The target was the coenzyme Q-binding protein COQ10 START domain-containing protein from Aspergillaceae.

Target sequence: MIETQVEIAAPPSKVREVLLDFSKYPEWHVSTFHLLKAKNSTKTLATLIPGDVICCGIDGMKFDAKITENSENLFQWQGPPVAGLVAGLHSFYILSTKDGSATILKQTEEFTGALAFLMGPSLLGRKLVGQYRRFNADLKRRVEELESKDGTAAGAYNT

Starting nanobody, numbered sequentially: DVQLVESGGGSVQAGGSLRLSCAASGRTSGIFSSAWFRQAPGKEREFVVAIQYENLETSYADSVKGRFTISVDNAKDTVYLQMNSLKPEDTAVYYCAALKLNGDSVAMEFYWGLGTQVTVSS

A model of the two together, with the target as the first chain:
Amino acid sequence: MIETQVEIAAPPSKVREVLLDFSKYPEWHVSTFHLLKAKNSTKTLATLIPGDVICCGIDGMKFDAKITENSENLFQWQGPPVAGLVAGLHSFYILSTKDGSATILKQTEEFTGALAFLMGPSLLGRKLVGQYRRFNADLKRRVEELESKDGTAAGAYNT
Amino acid sequence: DVQLVESGGGSVQAGGSLRLSCAASGRTSGIFSSAWFRQAPGKEREFVVAIQYENLETSYADSVKGRFTISVDNAKDTVYLQMNSLKPEDTAVYYCAALKLNGDSVAMEFYWGLGTQVTVSS
């Protein structure tokens, strides 16, 4: 199991909004997540429900996954067996801090299948941890930048 | 590229033993795991066993546990499959696979041998 997290100085609803707006990802994250799109073209990531298909491009992998949860505090999909041999349950937990002013974002992945043992912390699991931490840091930076603009009269900041 | 050549296949009666070899050549640096797969006529290719090279941990298909053993030489250039207590349902083409990381990514690249026939008669 991979488990990473970061604290983001913004409400969970803002974190979720930025996380689920893949159209803006090129502005703040270009390394690990290259595609996140509802397969049904009439849906967005925010409107996906359990059983709906999400098209994923993550690092060098492209696959269709099934949404298992999409709520205010959890965005989660079940990846298919890669080569029939390993599947990942990918989770973004969007958790409020005690006073509601900040978010704990937890990104986790649980592996199943005949080759799941290759996802140990000394092999592929180590590399994935680094990539997920980089994503978490990029998301934190983006959300906190946007929250700063919303809380101040910095409307010309992006000119 | 990585090139894989299997050998040691043949015919044997049920209850017998065979030892398969898989020789790797070419750009073998970066191989982090090796595996054996098999494909019987009319069936999809199925997993048999894998070994990963960090700590030599293995994973076996339930159908072969206790009968088959994977091993490697010190250079990891040759992978072996010791097959004991063979059954007619073990009849298949056996394929060696090598798993390599794509440099800057976590995507696994599979390299396949051409296969070696194993036939187990009753």
């Amino acid at each position: 199991m991979i488990e990473t997290q970061v604290e983001i100085a913004a409400p969970p609803s803002k974190v979720r909004e930025v996380l689920l707006d893949f159209s803006k990802y090129p502005e703040w994250h270009v390394s690990t997540f290259h595609l996140l799109k509802a397969k049904n073209s009439t849906k967005t990531l925010a409107t996906l429900i359990p059983g709906d298909v999400i098209c994923c491009g993550i690092d060098g992998m492209k696959f269709d996954a099934k949404i298992t949860e999409n709520s205010e505090n959890l965005f989660q999909w079940q990846g298919p067996p890669v080569a029939g041999l390993v599947a990942g349950l990918h989770s973004f937990y969007i958790l409020s801090t005690k006073d509601g002013s900040a978010t704990i974002l937890k990104q986790t992945e649980e592996f199943t299948g005949a080759l799941a043992f290759l996802m140990g912390p000394s092999l592929l699991g180590r590399k994935l941890v680094g990539q997920y931490r980089r994503f978490n840091a990029d998301l934190k930076r983006r959300v906190e930048e946007l929250e700063s603009k919303d809380g101040t009269a910095a409307g010309a900041y992006n000119t | 590229d990585v090139q894989l050549v299997e050998s040691g296949g043949g015919s044997v009666q049920a209850g017998g033993s065979l030892r398969l070899s898989c020789a790797a050549s070419g750009r073998t640096s970066g191989i982090f795991s090796s595996a054996w797969f098999r494909q019987a006529p009319g069936k999809e290719r199925e997993f048999v066993v894998a070994i990963q090279y960090e700590n030599l941990e293995t994973s076996y298909a339930d159908s072969v546990k206790g009968r088959f053993t994977i091993s490697v030489d010190n250079a990891k250039d040759t992978v072996y499959l010791q097959m004991n207590s063979l059954k007619p349902e073990d009849t298949a083409v056996y394929y060696c696979a090598a798993l390599k990381l794509n440099g800057d990514s976590v995507a696994m690249e599979f390299y396949w041998g051409l296969g070696t026939q194993v036939t187990v008669s009753s």

All structures and changes in binding described here were computed, not measured at the bench.

The first candidate, A50→Y + I51→L + Q52→V in CDR2, was predicted to be strongly deleterious. In the starting nanobody, A50 lay against the target's F117, I51 grazed it, and Q52 touched F117, L118 and L123. The candidate had no reliable binding pose. A tyrosine ring may have crowded F117, although the three swaps could not be judged separately.

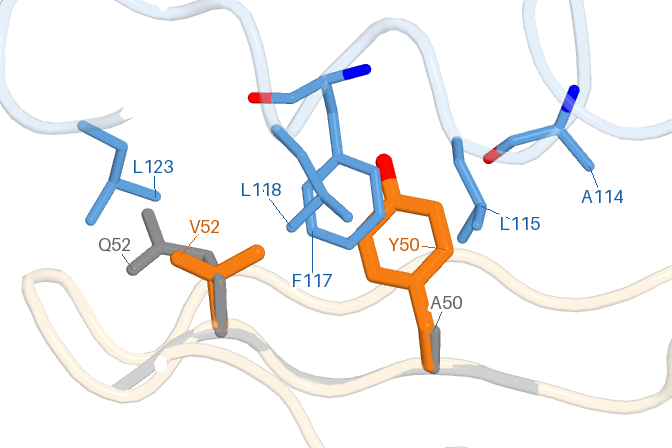
Q52→V and A50→Y laid onto the earlier pose near F117, L118 and L123, with old side chains gray, new ones orange and target residues blue. Only one of the repeated predictions is pictured each time, with dashes for its possible hydrogen bonds; the description keeps to bonds found in a majority of the models.

Q52→W + L101→A + F110→V was far inferior to the starting design by the score, and the model could not place it with confidence. In CDR3, L101 had contacted the target's L124 and K127, while F110 had covered A83, L85 and L115. Shrinking both probably sacrificed hydrophobic contact, and tryptophan may have been too large for position 52.

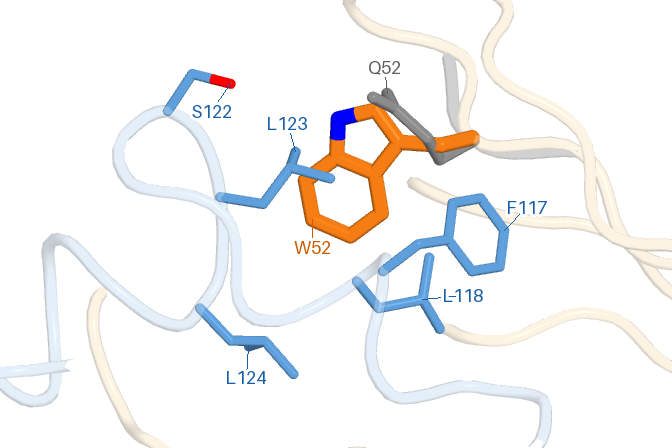
Q52→W laid onto the earlier pose near target F117, L118 and L123.

S33→A + Q52→N was predicted to be beneficial and became the best design so far. In CDR1, A33 kept serine's contact with the target's L118, plausibly suiting a leucine better without the hydroxyl. The shorter N52 retained L118 but gave up F117 and L123. Elsewhere, the binder's L101 picked up L123, and framework F47 lost L115. Either swap could have supplied the benefit.

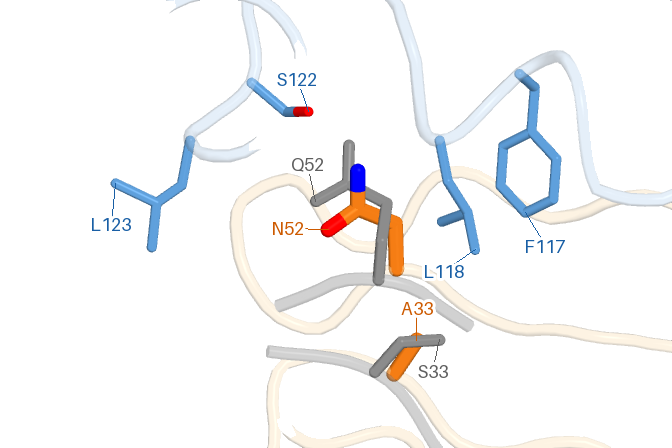
Q52→N and S33→A beside target F117, L118 and L123.

Compared with that design, F32→Y + A107→S was inferior by the score. Y32 added the target's L123 to phenylalanine's contact with L124, and S107 settled against M61, which alanine had only brushed. The extra contacts did not explain the decline, though placing hydroxyls beside nonpolar side chains may have carried a cost.

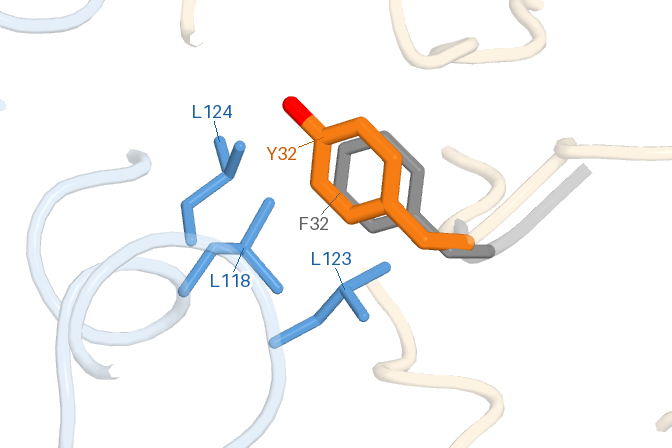
F32→Y beside target L118, L123 and L124.

The pair S59→A + L101→F was also predicted to be deleterious. The binder's residue 59 still touched the target's F117, but F101 contacted L124 and K127 where leucine had contacted L123 and L124. The binder's M108 also lost L124, while F47 regained L115. The rigid ring perhaps fitted this helical surface less well than leucine.

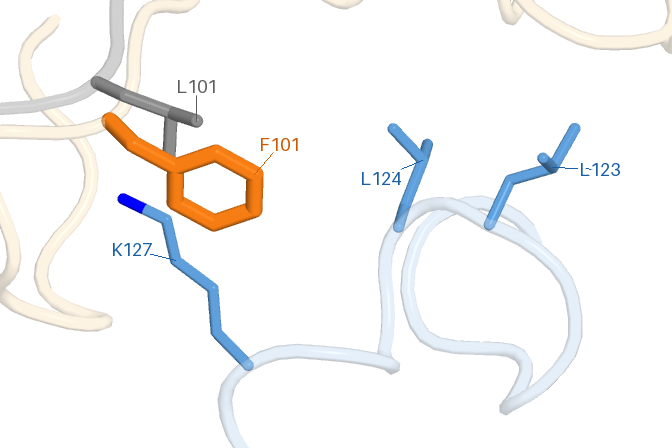
L101→F beside target L123, L124 and K127.

G103→F + F110→D scored as far inferior, with no dependable pose. The backbone of G103 had formed a hydrogen bond with the target's K127, and a bulky residue may have disfavored that loop shape. Aspartate at 110 replaced a ring with a charge beside the nonpolar A83, L85 and L115, where the loss of water around it would probably go uncompensated.

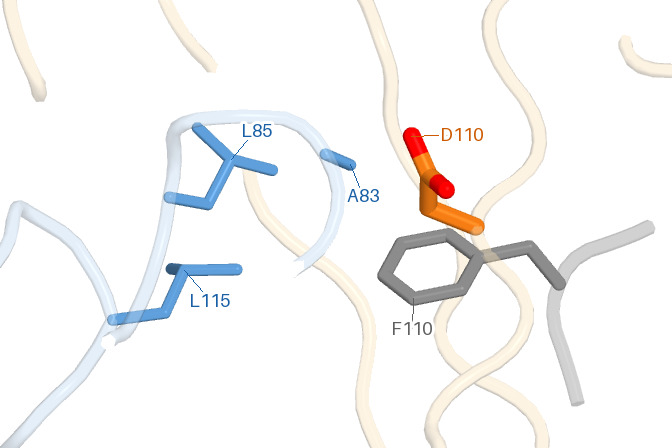
F110→D beside target A83, L85 and L115.

For A50→D + S59→W, the predicted effect was severely deleterious, and no convincing complex emerged. Both original side chains were small and rested on the target's F117. A carboxylate and a large indole probably left that ring without a suitable place to sit.

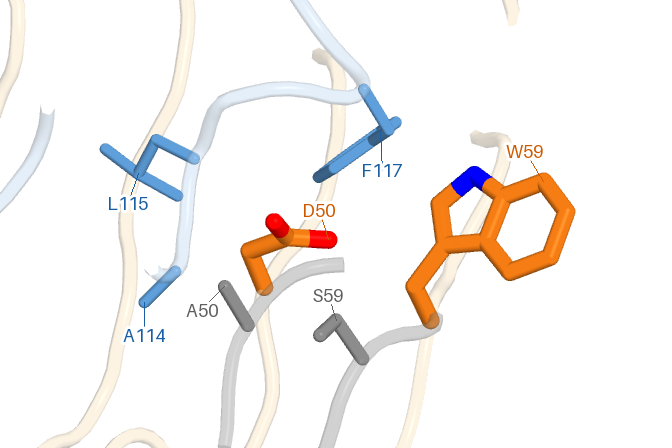
A50→D and S59→W beside target A114, L115 and F117.

A50→D + D104→R + V106→W likewise proved far inferior by the score and lacked a trustworthy pose. V106 had made a backbone hydrogen bond to the target's D59 and nestled among D59, L124, K127 and L128, a site that tryptophan might overfill. D104 had only skimmed D59. Because A50→D had already appeared in a poor candidate, the CDR3 swaps could not be blamed with certainty.

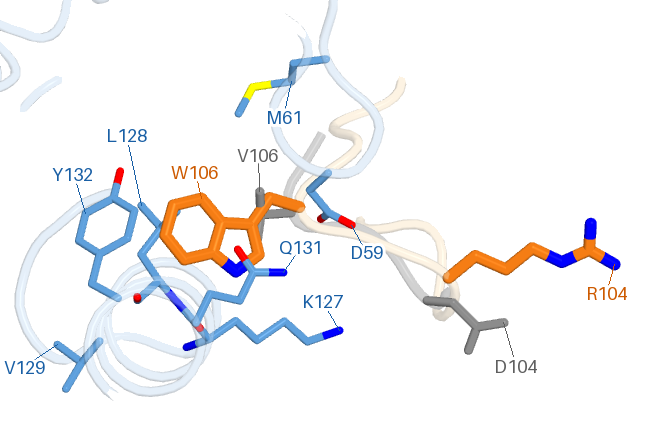
V106→W and D104→R laid onto the earlier pose near target D59, K127 and L128.

The combination N52→I + E54→Y + S105→Y was predicted to be highly deleterious, leaving the pose unresolved. N52 had touched the target's L118, E54 had touched S122 and formed a salt bridge with R126, and S105 had hydrogen-bonded to D59. Tyrosine could not supply glutamate's charge or match serine's short reach, so lost polar pairings were a plausible cause.

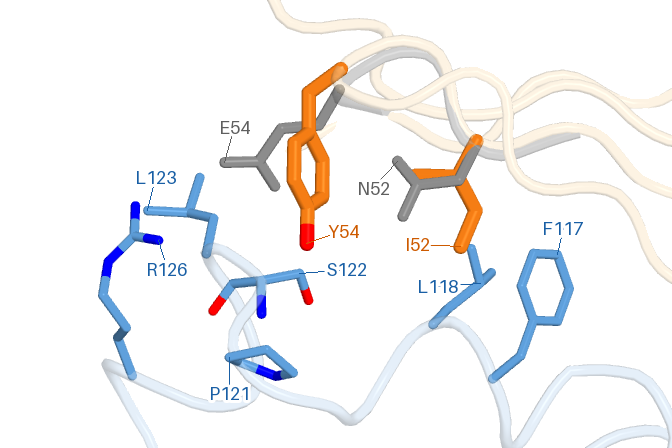
N52→I and E54→Y laid onto the earlier pose near target L118, S122 and R126.

By the score, V106→T + A107→K was much inferior, again without a credible pose. Threonine resembles valine in shape but would bring a hydroxyl toward the target's L124 and L128. Lysine added length and charge where A107 had lightly touched G60 and M61. This candidate alone could not distinguish the two effects.

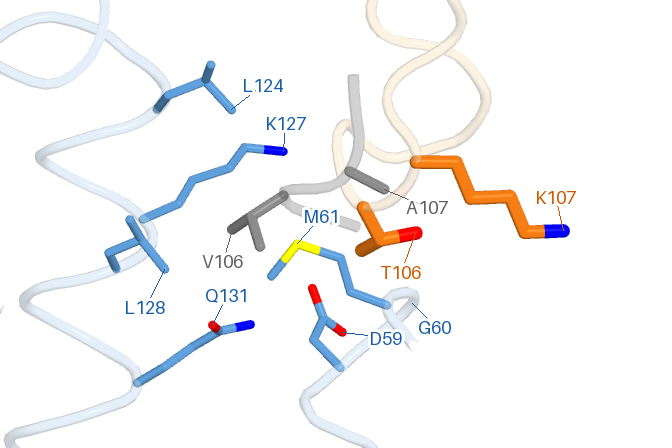
V106→T and A107→K laid onto the earlier pose near target G60, M61, L124 and L128.

L99→F + S105→G was predicted to be strongly deleterious and could not be docked reliably. L99 had made only glancing contact with the target's L115 and L118, but there may have been no room for a ring. Glycine removed the serine hydroxyl, presumably the partner of the target's D59, and may have loosened CDR3.

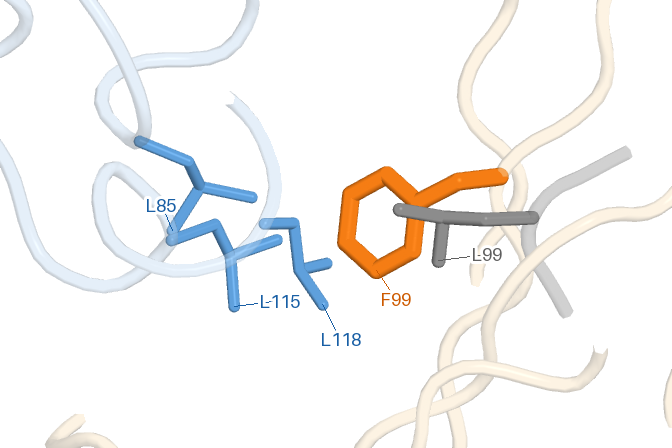
L99→F beside target L85, L115 and L118.

N52→G + E57→D was predicted to be neutral, and the best design so far stayed unchanged. G52 merely grazed the target's F117 and L118, while D57 preserved glutamate's contact with F117. In CDR3, L101 lost contact with L123, V106 its packing against D59, and M108 its contact with L124. The unchanged outcome suggested that position 52 needed little side chain.

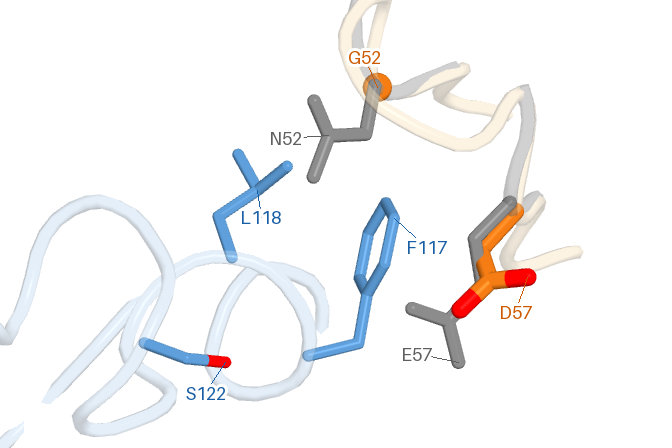
N52→G and E57→D beside target F117 and L118.

The CDR3 swaps L99→I + N102→E + A107→K were together superior by the score and were carried forward. I99, like leucine, only brushed the target's L115 and L118, and E102 came just within reach of G60, where asparagine had made no lasting contact. K107 lay against G60 and M61, probably through the hydrocarbon part of its side chain, and L101 gained K127. No swap could be credited alone, but the tolerance of lysine here pointed to V106→T as the likelier liability in the earlier pair.

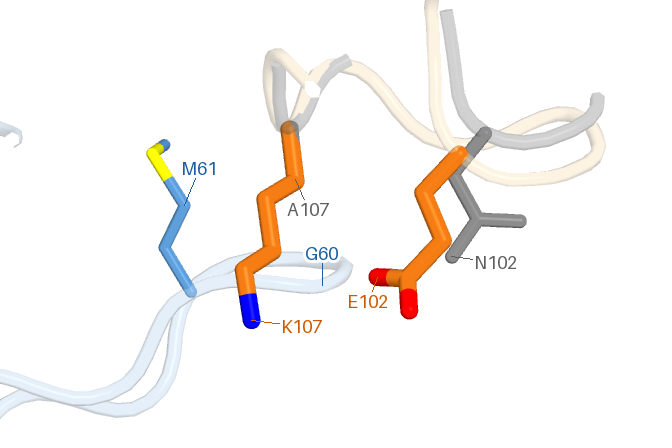
A107→K and N102→E beside target G60 and M61.

On this new background, N55→R + D104→S was predicted to be deleterious. R55 reached the target's L123, whereas asparagine had barely met P121, and S104 turned a marginal contact with K127 into a backbone hydrogen bond. The binder's F32 gained L124, but E54 lost both S122 and a hydrogen bond to the L123 backbone, and L101 lost L123. Arginine may have displaced these neighbors, and removing an acid near K127 may also have hurt.

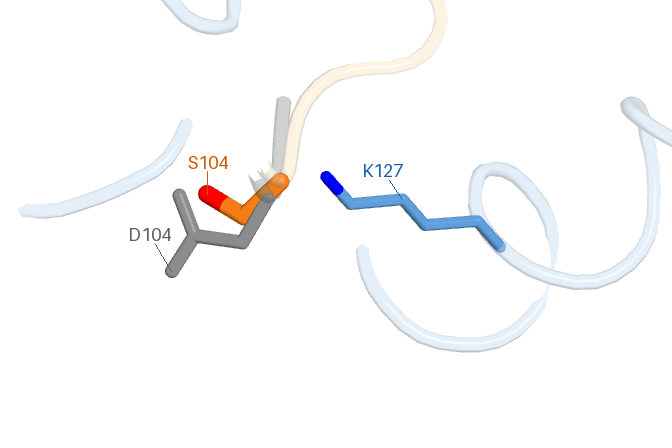
D104→S beside target K127.

S29→D + Y53→L, in CDR1 and CDR2, was predicted to be beneficial and was retained. Neither position held a steady target contact before or after. The only gain was between the binder's F32 and the target's L124, so the contacts explained little, and any effect through loop shape or charge remained conjecture.

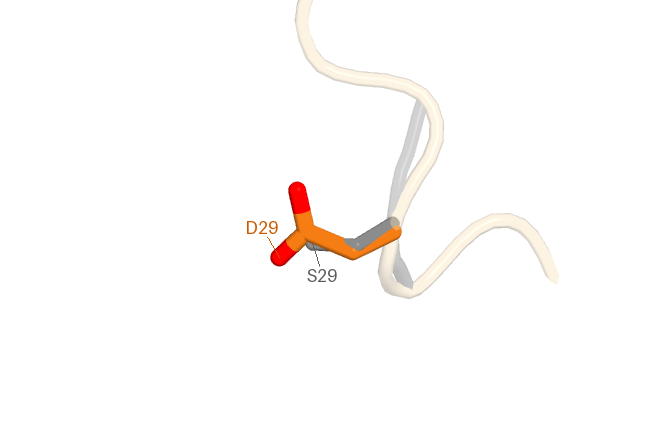
S29→D, with no target residue close enough to be drawn.

This candidate was the best overall, carrying S29→D + S33→A + Q52→N + Y53→L + L99→I + N102→E + A107→K. It was far superior to the start by the score, although its predicted interface was only moderately confident.

Final sequence: DVQLVESGGGSVQAGGSLRLSCAASGRTDGIFASAWFRQAPGKEREFVVAINLENLETSYADSVKGRFTISVDNAKDTVYLQMNSLKPEDTAVYYCAAIKLEGDSVKMEFYWGLGTQVTVSS

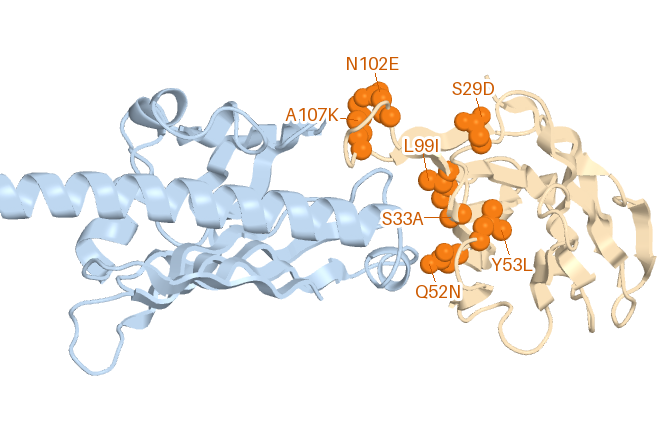
The whole final complex, with the target pale blue, the binder pale orange and side chains that differ from the start as orange spheres.

The predictions favored a binder that covered the target's hydrophobic surface with closely fitting side chains. In CDR3, aliphatic L101 and V106 met the helical patch of L123, L124, K127 and L128, M108 spanned L115 and L124, and aromatic F110 covered L85 and L115. F32 added contact with L124, and framework F37 and F47 met L85 and A114. Around the target's F117 and L118, small residues were preferred at binder positions 33, 50, 52 and 59.

Polar contacts complemented this core: acidic E54 paired with the target's R126, and the backbones of D104 and V106 bonded to K127 and D59. Lysine at 107 was accommodated beside G60 and M61, and both candidates that replaced S105 fared badly. Because swaps always came in groups, each preference remained an inference. With that limit, the predictions argued against bulk or charge at 50, large residues at 52 and 59, rings at 99 and 101, a larger or more polar residue at 106, and loss of the ring at 110 or the acid at 54.